# Side-chain changes in a minibinder against a CdiI immunity protein

The target was a CdiI immunity protein domain-containing protein from Nocardiopsaceae.

Target sequence: MTESLRGVYELQGMFHQDWDLDYESWDEVIEDFARSRSAYASAAVTELANMAEQWSEKRIRKEIRVIVTQKEAAKLPQPRWKNAALTLRERIIAAQRNYGHWSTD

Starting binder: SRSPEEYEEILLELAREAARAAGYSEGEAEEDVRRSIEEVKSEGNPYLLFKPAFGAVSKLLREHKGDPKIFAALKALMKRVRELMREVP

Computed backbone of the complex, before any changes:
Amino acid sequence: MTESLRGVYELQGMFHQDWDLDYESWDEVIEDFARSRSAYASAAVTELANMAEQWSEKRIRKEIRVIVTQKEAAKLPQPRWKNAALTLRERIIAAQRNYGHWSTD
Amino acid sequence: SRSPEEYEEILLELAREAARAAGYSEGEAEEDVRRSIEEVKSEGNPYLLFKPAFGAVSKLLREHKGDPKIFAALKALMKRVRELMREVP
Repeated sequence: MTESLRGVYELQGMFHQDWDLDYESWDEVIEDFARSRSAYASAAVTELANMAEQWSEKRIRKEIRVIVTQKEAAKLPQPRWKNAALTLRERIIAAQRNYGHWSTD
Repeated sequence: SRSPEEYEEILLELAREAARAAGYSEGEAEEDVRRSIEEVKSEGNPYLLFKPAFGAVSKLLREHKGDPKIFAALKALMKRVRELMREVP
């Protein structure tokens, strides 16, 4: 059914261990994800929308708490984890801006 | 913004700097970067030009966590790589 979280899991892997050796901020990780792993970013956008629409708060928290900490989610309006998923989705979309291409001769 | 040739020269300089910091051959590092540049050019996404450098420095950072001088130099290089990646249109 809705078994694939390929995009969310790929992003989760970027936050695994020592991510702050590579990046200076959470926003840098999201930008890098969207720009360098665009197919996974598009999948995550769809997956997060489905989560926010159809999943319980507990189920959403279980899957995205590595990306969006409980402290950060607590700052959001209720329902907190649905809004965390939607906020994360909006940040990925904002980072998916088309950028330039190499000029081909 | 910079031309593709300017970005390529910056990458070659960064490769030499990373090799120097970690005690590796600068010539081999430059050759590897030139190869990566050719592979990335075919994709048409200039952001990806810096990903091989990002990955290489990330690996070196983890390999040299126990050497403060090398680690500090690699952190400075990673910061520069990230700045270039954010600059790409």

All structures and changes in binding described here were predicted by computer, and none was measured experimentally.

## Round 1: K41L/P89L

Binder K41 grazed target W102, and the binder's terminal P89 shared a backbone hydrogen bond with target G100. Introduced into the template (the best design so far, initially the starting binder), K41L/P89L produced a large predicted loss in binding. No reliable complex emerged to explain it.

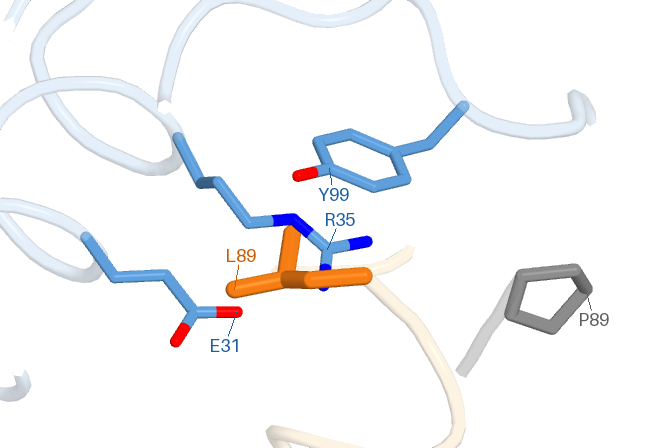
P89L overlaid on the template's pose, with the old side chain gray, the new one orange, and target E31, R35 and Y99 blue. Only one of the repeated predictions is pictured each time, with dashes for its possible hydrogen bonds; the text counts only contacts that most of the models share.

## Round 2: Y47V/F71L/V88R

Binder Y47 hydrogen-bonded to target D32 and lay against R35 and S36. Binder F71 touched target L21, and the binder's V88 backbone bonded to target R35. Y47V/F71L/V88R, compared with the template, was predicted to reduce affinity. The pose was uncertain, but losing tyrosine's hydrogen bond may have contributed.

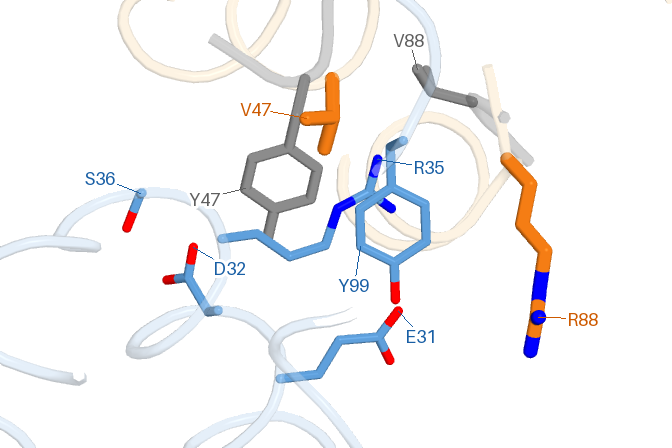
V88R and Y47V overlaid on the template's pose, near target D32, R35 and S36.

## Round 3: L61F/R86M

Binder L61 brushed target L21 and D22, while binder R86 formed a salt bridge with target E28. With L61F/R86M, the complex was expected to form far less readily. The binder could not be placed reliably; lost charge pairing or crowding at position 61 might have been responsible.

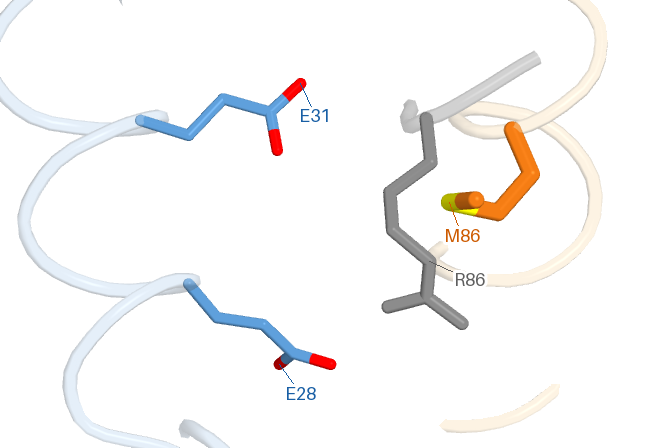
R86M overlaid on the template's pose, near target E28 and E31.

## Round 4: P46I/S58K/K65Y

Binder P46 rested on target G100, H101 and W102. Binder S58 hydrogen-bonded to target D22, and binder K65 paired with target D18. The computed verdict on P46I/S58K/K65Y was strongly detrimental. No dependable pose resulted, though tyrosine cannot keep lysine's salt bridge, and lysine may have been too long to replace serine.

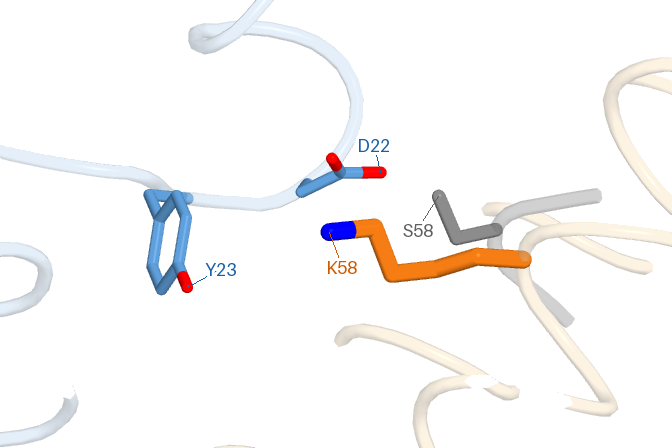
S58K overlaid on the template's pose, near target D22 and Y23.

## Round 5: G44P/K75R

The binder's G44 backbone hydrogen-bonded to target H101 and W102, and binder K75 to the backbone of target L21. Modelled binding of G44P/K75R was on par with that of the template, which was retained.

P44 only skimmed the target loop, but R75 bonded to the backbones of target D20 and L21, and binder Y7 met target W102. Gains plausibly offset losses.

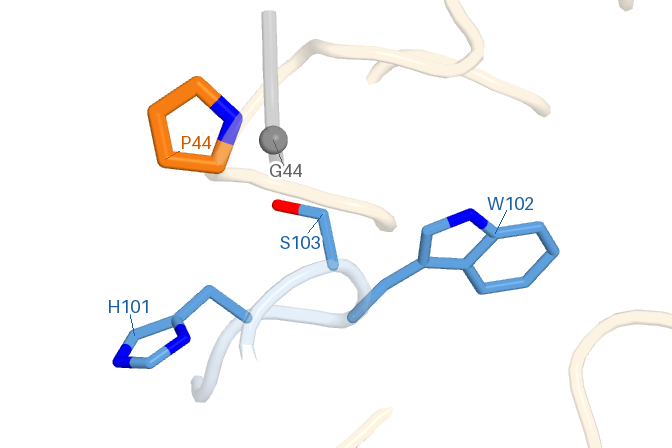
G44P beside target H101, W102 and S103.

## Round 6: P4M/Y47K/R82V

Binder P4 touched target W102, binder Y47 bonded to target D32, and binder R82 lay on target Y23 while pairing with E28. Introducing P4M/Y47K/R82V produced a steep predicted loss in binding. The complex was poorly defined, perhaps because several parts of the interface were disturbed together.

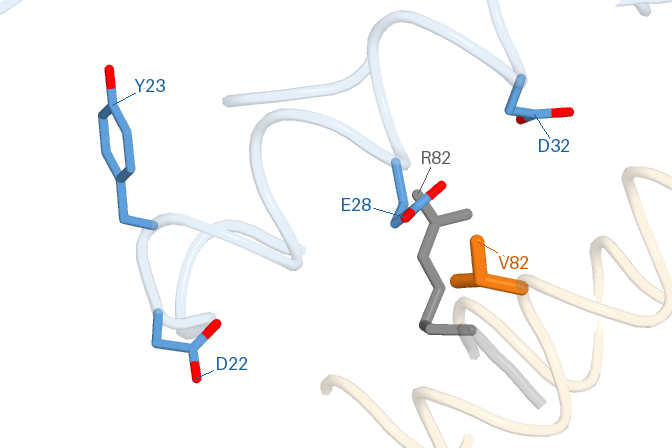
R82V beside target D22, Y23, E28 and D32.

## Round 7: L61H/M78F

Binder L61 lightly touched target L21 and D22, and binder M78 packed against that same aspartate. Relative to the template, L61H/M78F was predicted to reduce affinity greatly. New contacts could not be assigned, but rigid rings may have fitted here less easily than aliphatic chains.

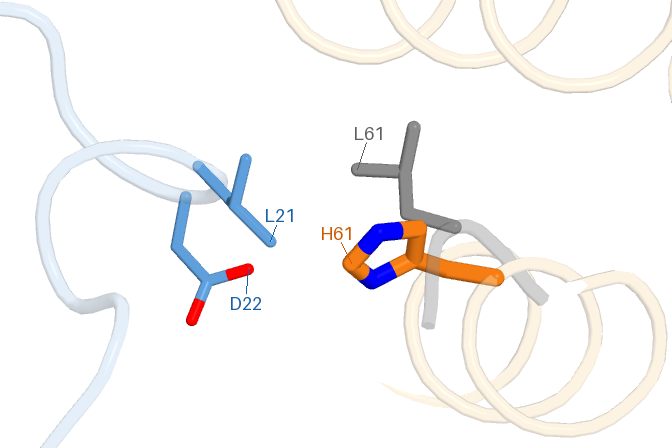
L61H overlaid on the template's pose, near target L21 and D22.

## Round 8: P46K/L49I

In the binder's third helix, P46 sat against target G100, H101 and W102, and binder L49 also touched W102. After P46K/L49I, the complex was expected to form more readily, and this variant became the template.

Both new residues kept that packing, and K46 added a backbone hydrogen bond with target G100. Unlike proline, lysine has a backbone NH to donate, which may explain the gain, although neither change was tested alone. Elsewhere, binder Y47 and V88 gained contact with target Y99, while binder N45, V88 and P89 lost hydrogen bonds.

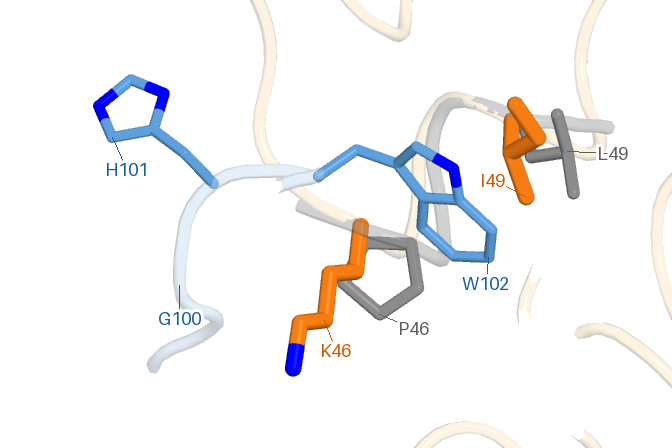
P46K and L49I beside target G100, H101 and W102.

## Round 9: Y47W/L48V/R82S

Binder Y47 contacted target D32, R35, S36 and Y99, and binder L48 touched S36 too. Binder R82 now formed salt bridges with target E24 and E28. Prediction judged Y47W/L48V/R82S highly detrimental. There was no trustworthy pose, but removing a positive charge from this acidic patch was a plausible cause.

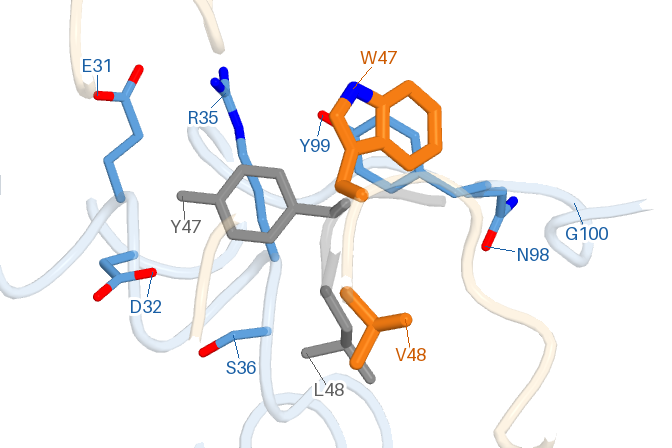
Y47W and L48V overlaid on the template's pose, near target D32, R35, S36 and Y99.

## Round 10: R80Q/P89N

Binder R80 had no consistent target contact, and binder P89 now only grazed target Y99. For R80Q/P89N, computed binding was stronger than the template's, and both changes were carried forward. Q80 still lacked a steady partner and N89 still just brushed target Y99, so the contacts did not explain the gain.

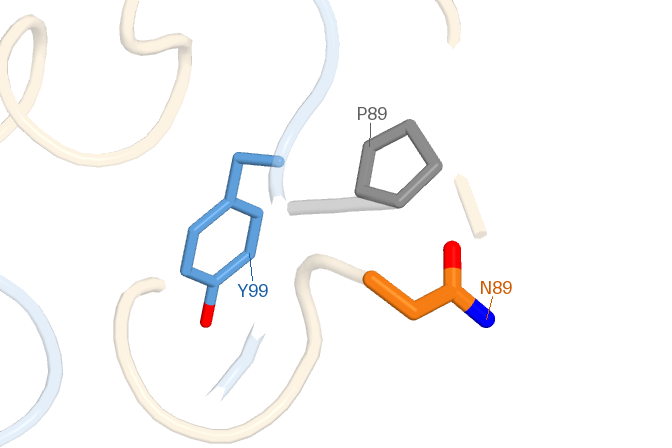
P89N beside target Y99.

## Round 11: Y47W/K79R

Binder Y47 hydrogen-bonded to target D32, whereas binder K79 scarcely reached target E24. Placed in the template, Y47W/K79R produced a large loss in predicted binding. The pose was unresolved. Because K79R conserved charge at a marginal contact, the bulkier tryptophan seemed the likelier cause.

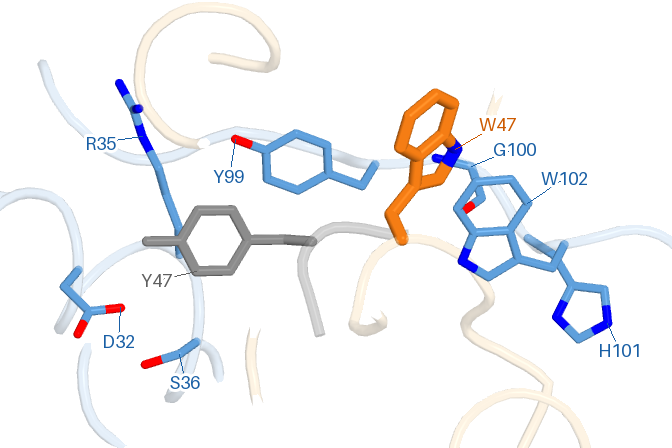
Y47W overlaid on the template's pose, near target D32, R35, S36 and Y99.

## Round 12: Y47W/V88Y

Binder Y47 and V88 both leaned on target Y99. Compared with the template, Y47W/V88Y was predicted to lower affinity sharply. No convincing arrangement was found; the enlarged side chains may have competed for space around that target tyrosine.

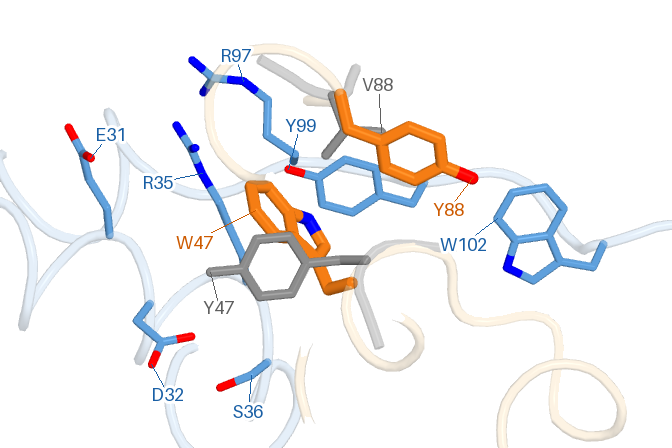
Y47W and V88Y overlaid on the template's pose, near target D32, R35 and Y99.

## Round 13: N45D/Y47W

Binder N45 and Y47 both contacted target Y99. With N45D/Y47W, the complex was expected to form much less readily.

W47 kept the hydrogen bond to target D32 and reached E31, but left Y99. D45 made only glancing contacts, and binder K41 and V88 lost their packing against target W102 and Y99, respectively. The binder appeared to loosen from that loop, through tryptophan's shape, aspartate's charge, or both.

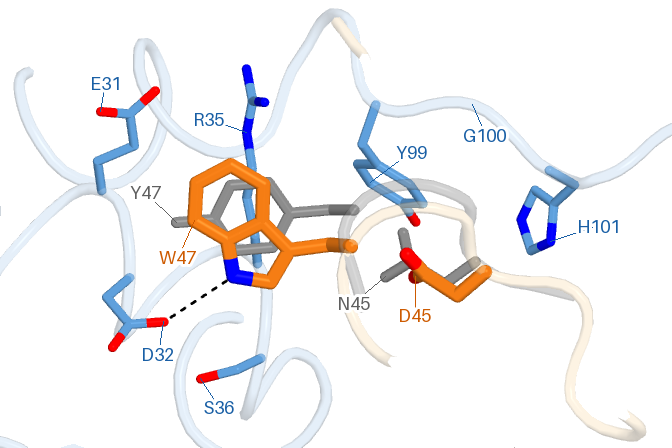
Y47W and N45D beside target E31, D32, R35 and Y99.

## Round 14: E5K/E30A/F71L

Binder E5 and E30 had no lasting target contacts, while binder F71 rested on target L21. Modelled binding of E5K/E30A/F71L was stronger than that of the template, which it replaced.

K5 and A30 also lacked steady contacts, and L71 only brushed target L21. Binder L61 and K75 now packed against that leucine, although binder R62 no longer did and K75 lost its hydrogen bond. This repacking, or a more positive binder facing an acidic site, may have helped; the individual effects were not separated.

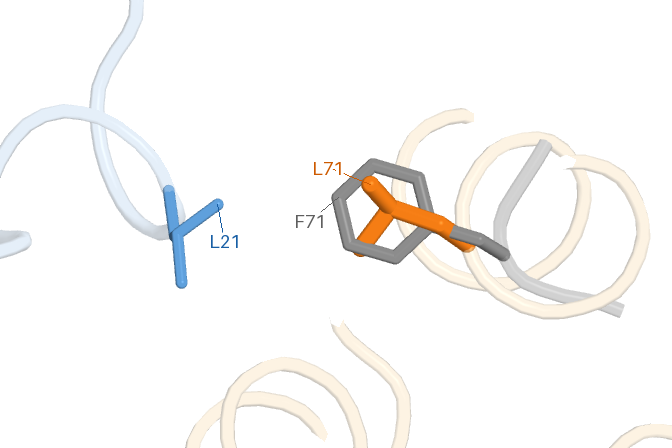
F71L beside target L21.

## Round 15: N45S/R82L

Binder N45 bonded to the backbone of target R35 and touched Y99. Binder R82 engaged target D22, Y23, E24 and E28. The computed verdict on N45S/R82L was severely detrimental. Placement was uncertain, but leucine offers neither arginine's salt bridges nor its side-chain hydrogen bonds, which probably mattered.

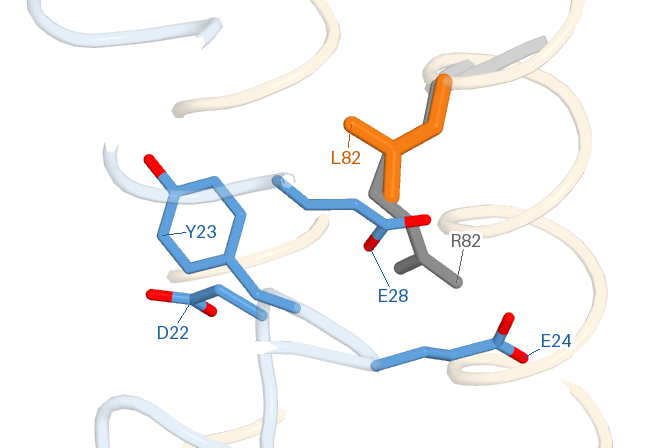
R82L overlaid on the template's pose, near target D22, Y23, E24 and E28.

## Round 16: I49F/R82V

Binder I49 lay against target W102, and binder R82 paired with target E24 and E28. Introduced into the template, I49F/R82V produced a large predicted drop in binding. No credible pose remained. Every variant lacking R82 had fared similarly, suggesting that its charge and reach mattered, though it was never changed alone.

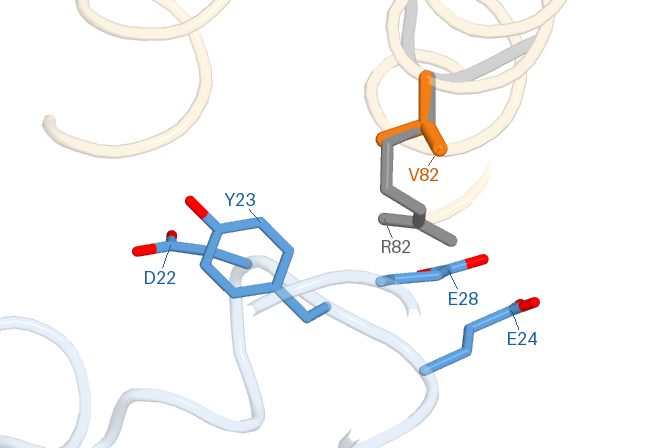
R82V overlaid on the template's pose, near target D22, Y23, E24 and E28.

## What this target wants from a binder

The best design came from round 14 and carried E5K/E30A/P46K/L49I/F71L/R80Q/P89N. It had a confidently modelled interface and was predicted to bind far better than the starting binder.

Final binder: SRSPKEYEEILLELAREAARAAGYSEGEAAEDVRRSIEEVKSEGNKYLIFKPAFGAVSKLLREHKGDPKILAALKALMKQVRELMREVN

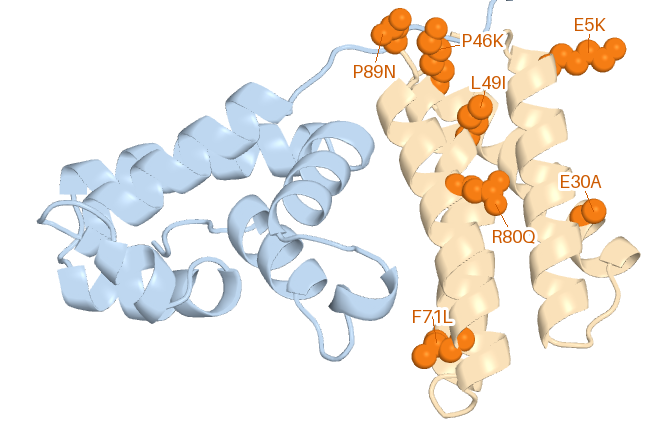
The final complex, with the target pale blue, the binder pale orange, and side chains differing from the start as orange spheres.

The predictions favored long, positive side chains facing the target's acids: binder K51 at target D32, K65 at D18, R62 at D22, R82 at E24 and E28, and R86 at E28. Around target L21, D22 and Y23, they favored keeping the binder's small, polar S58 and hydrophobic F54, L61 and M78.

At binder position 47, tyrosine appeared to have the shape needed to link target D32, R35 and S36 with Y99. Along the target's G100 to W102 loop, the preferred design offered a backbone hydrogen bond from binder position 46 and aliphatic packing from position 49.

The predictions argued against neutralizing binder R82 or R86, replacing Y47 even with tryptophan, and putting rings at positions 61 or 78. Because changes always came in groups, each of these preferences remains an inference.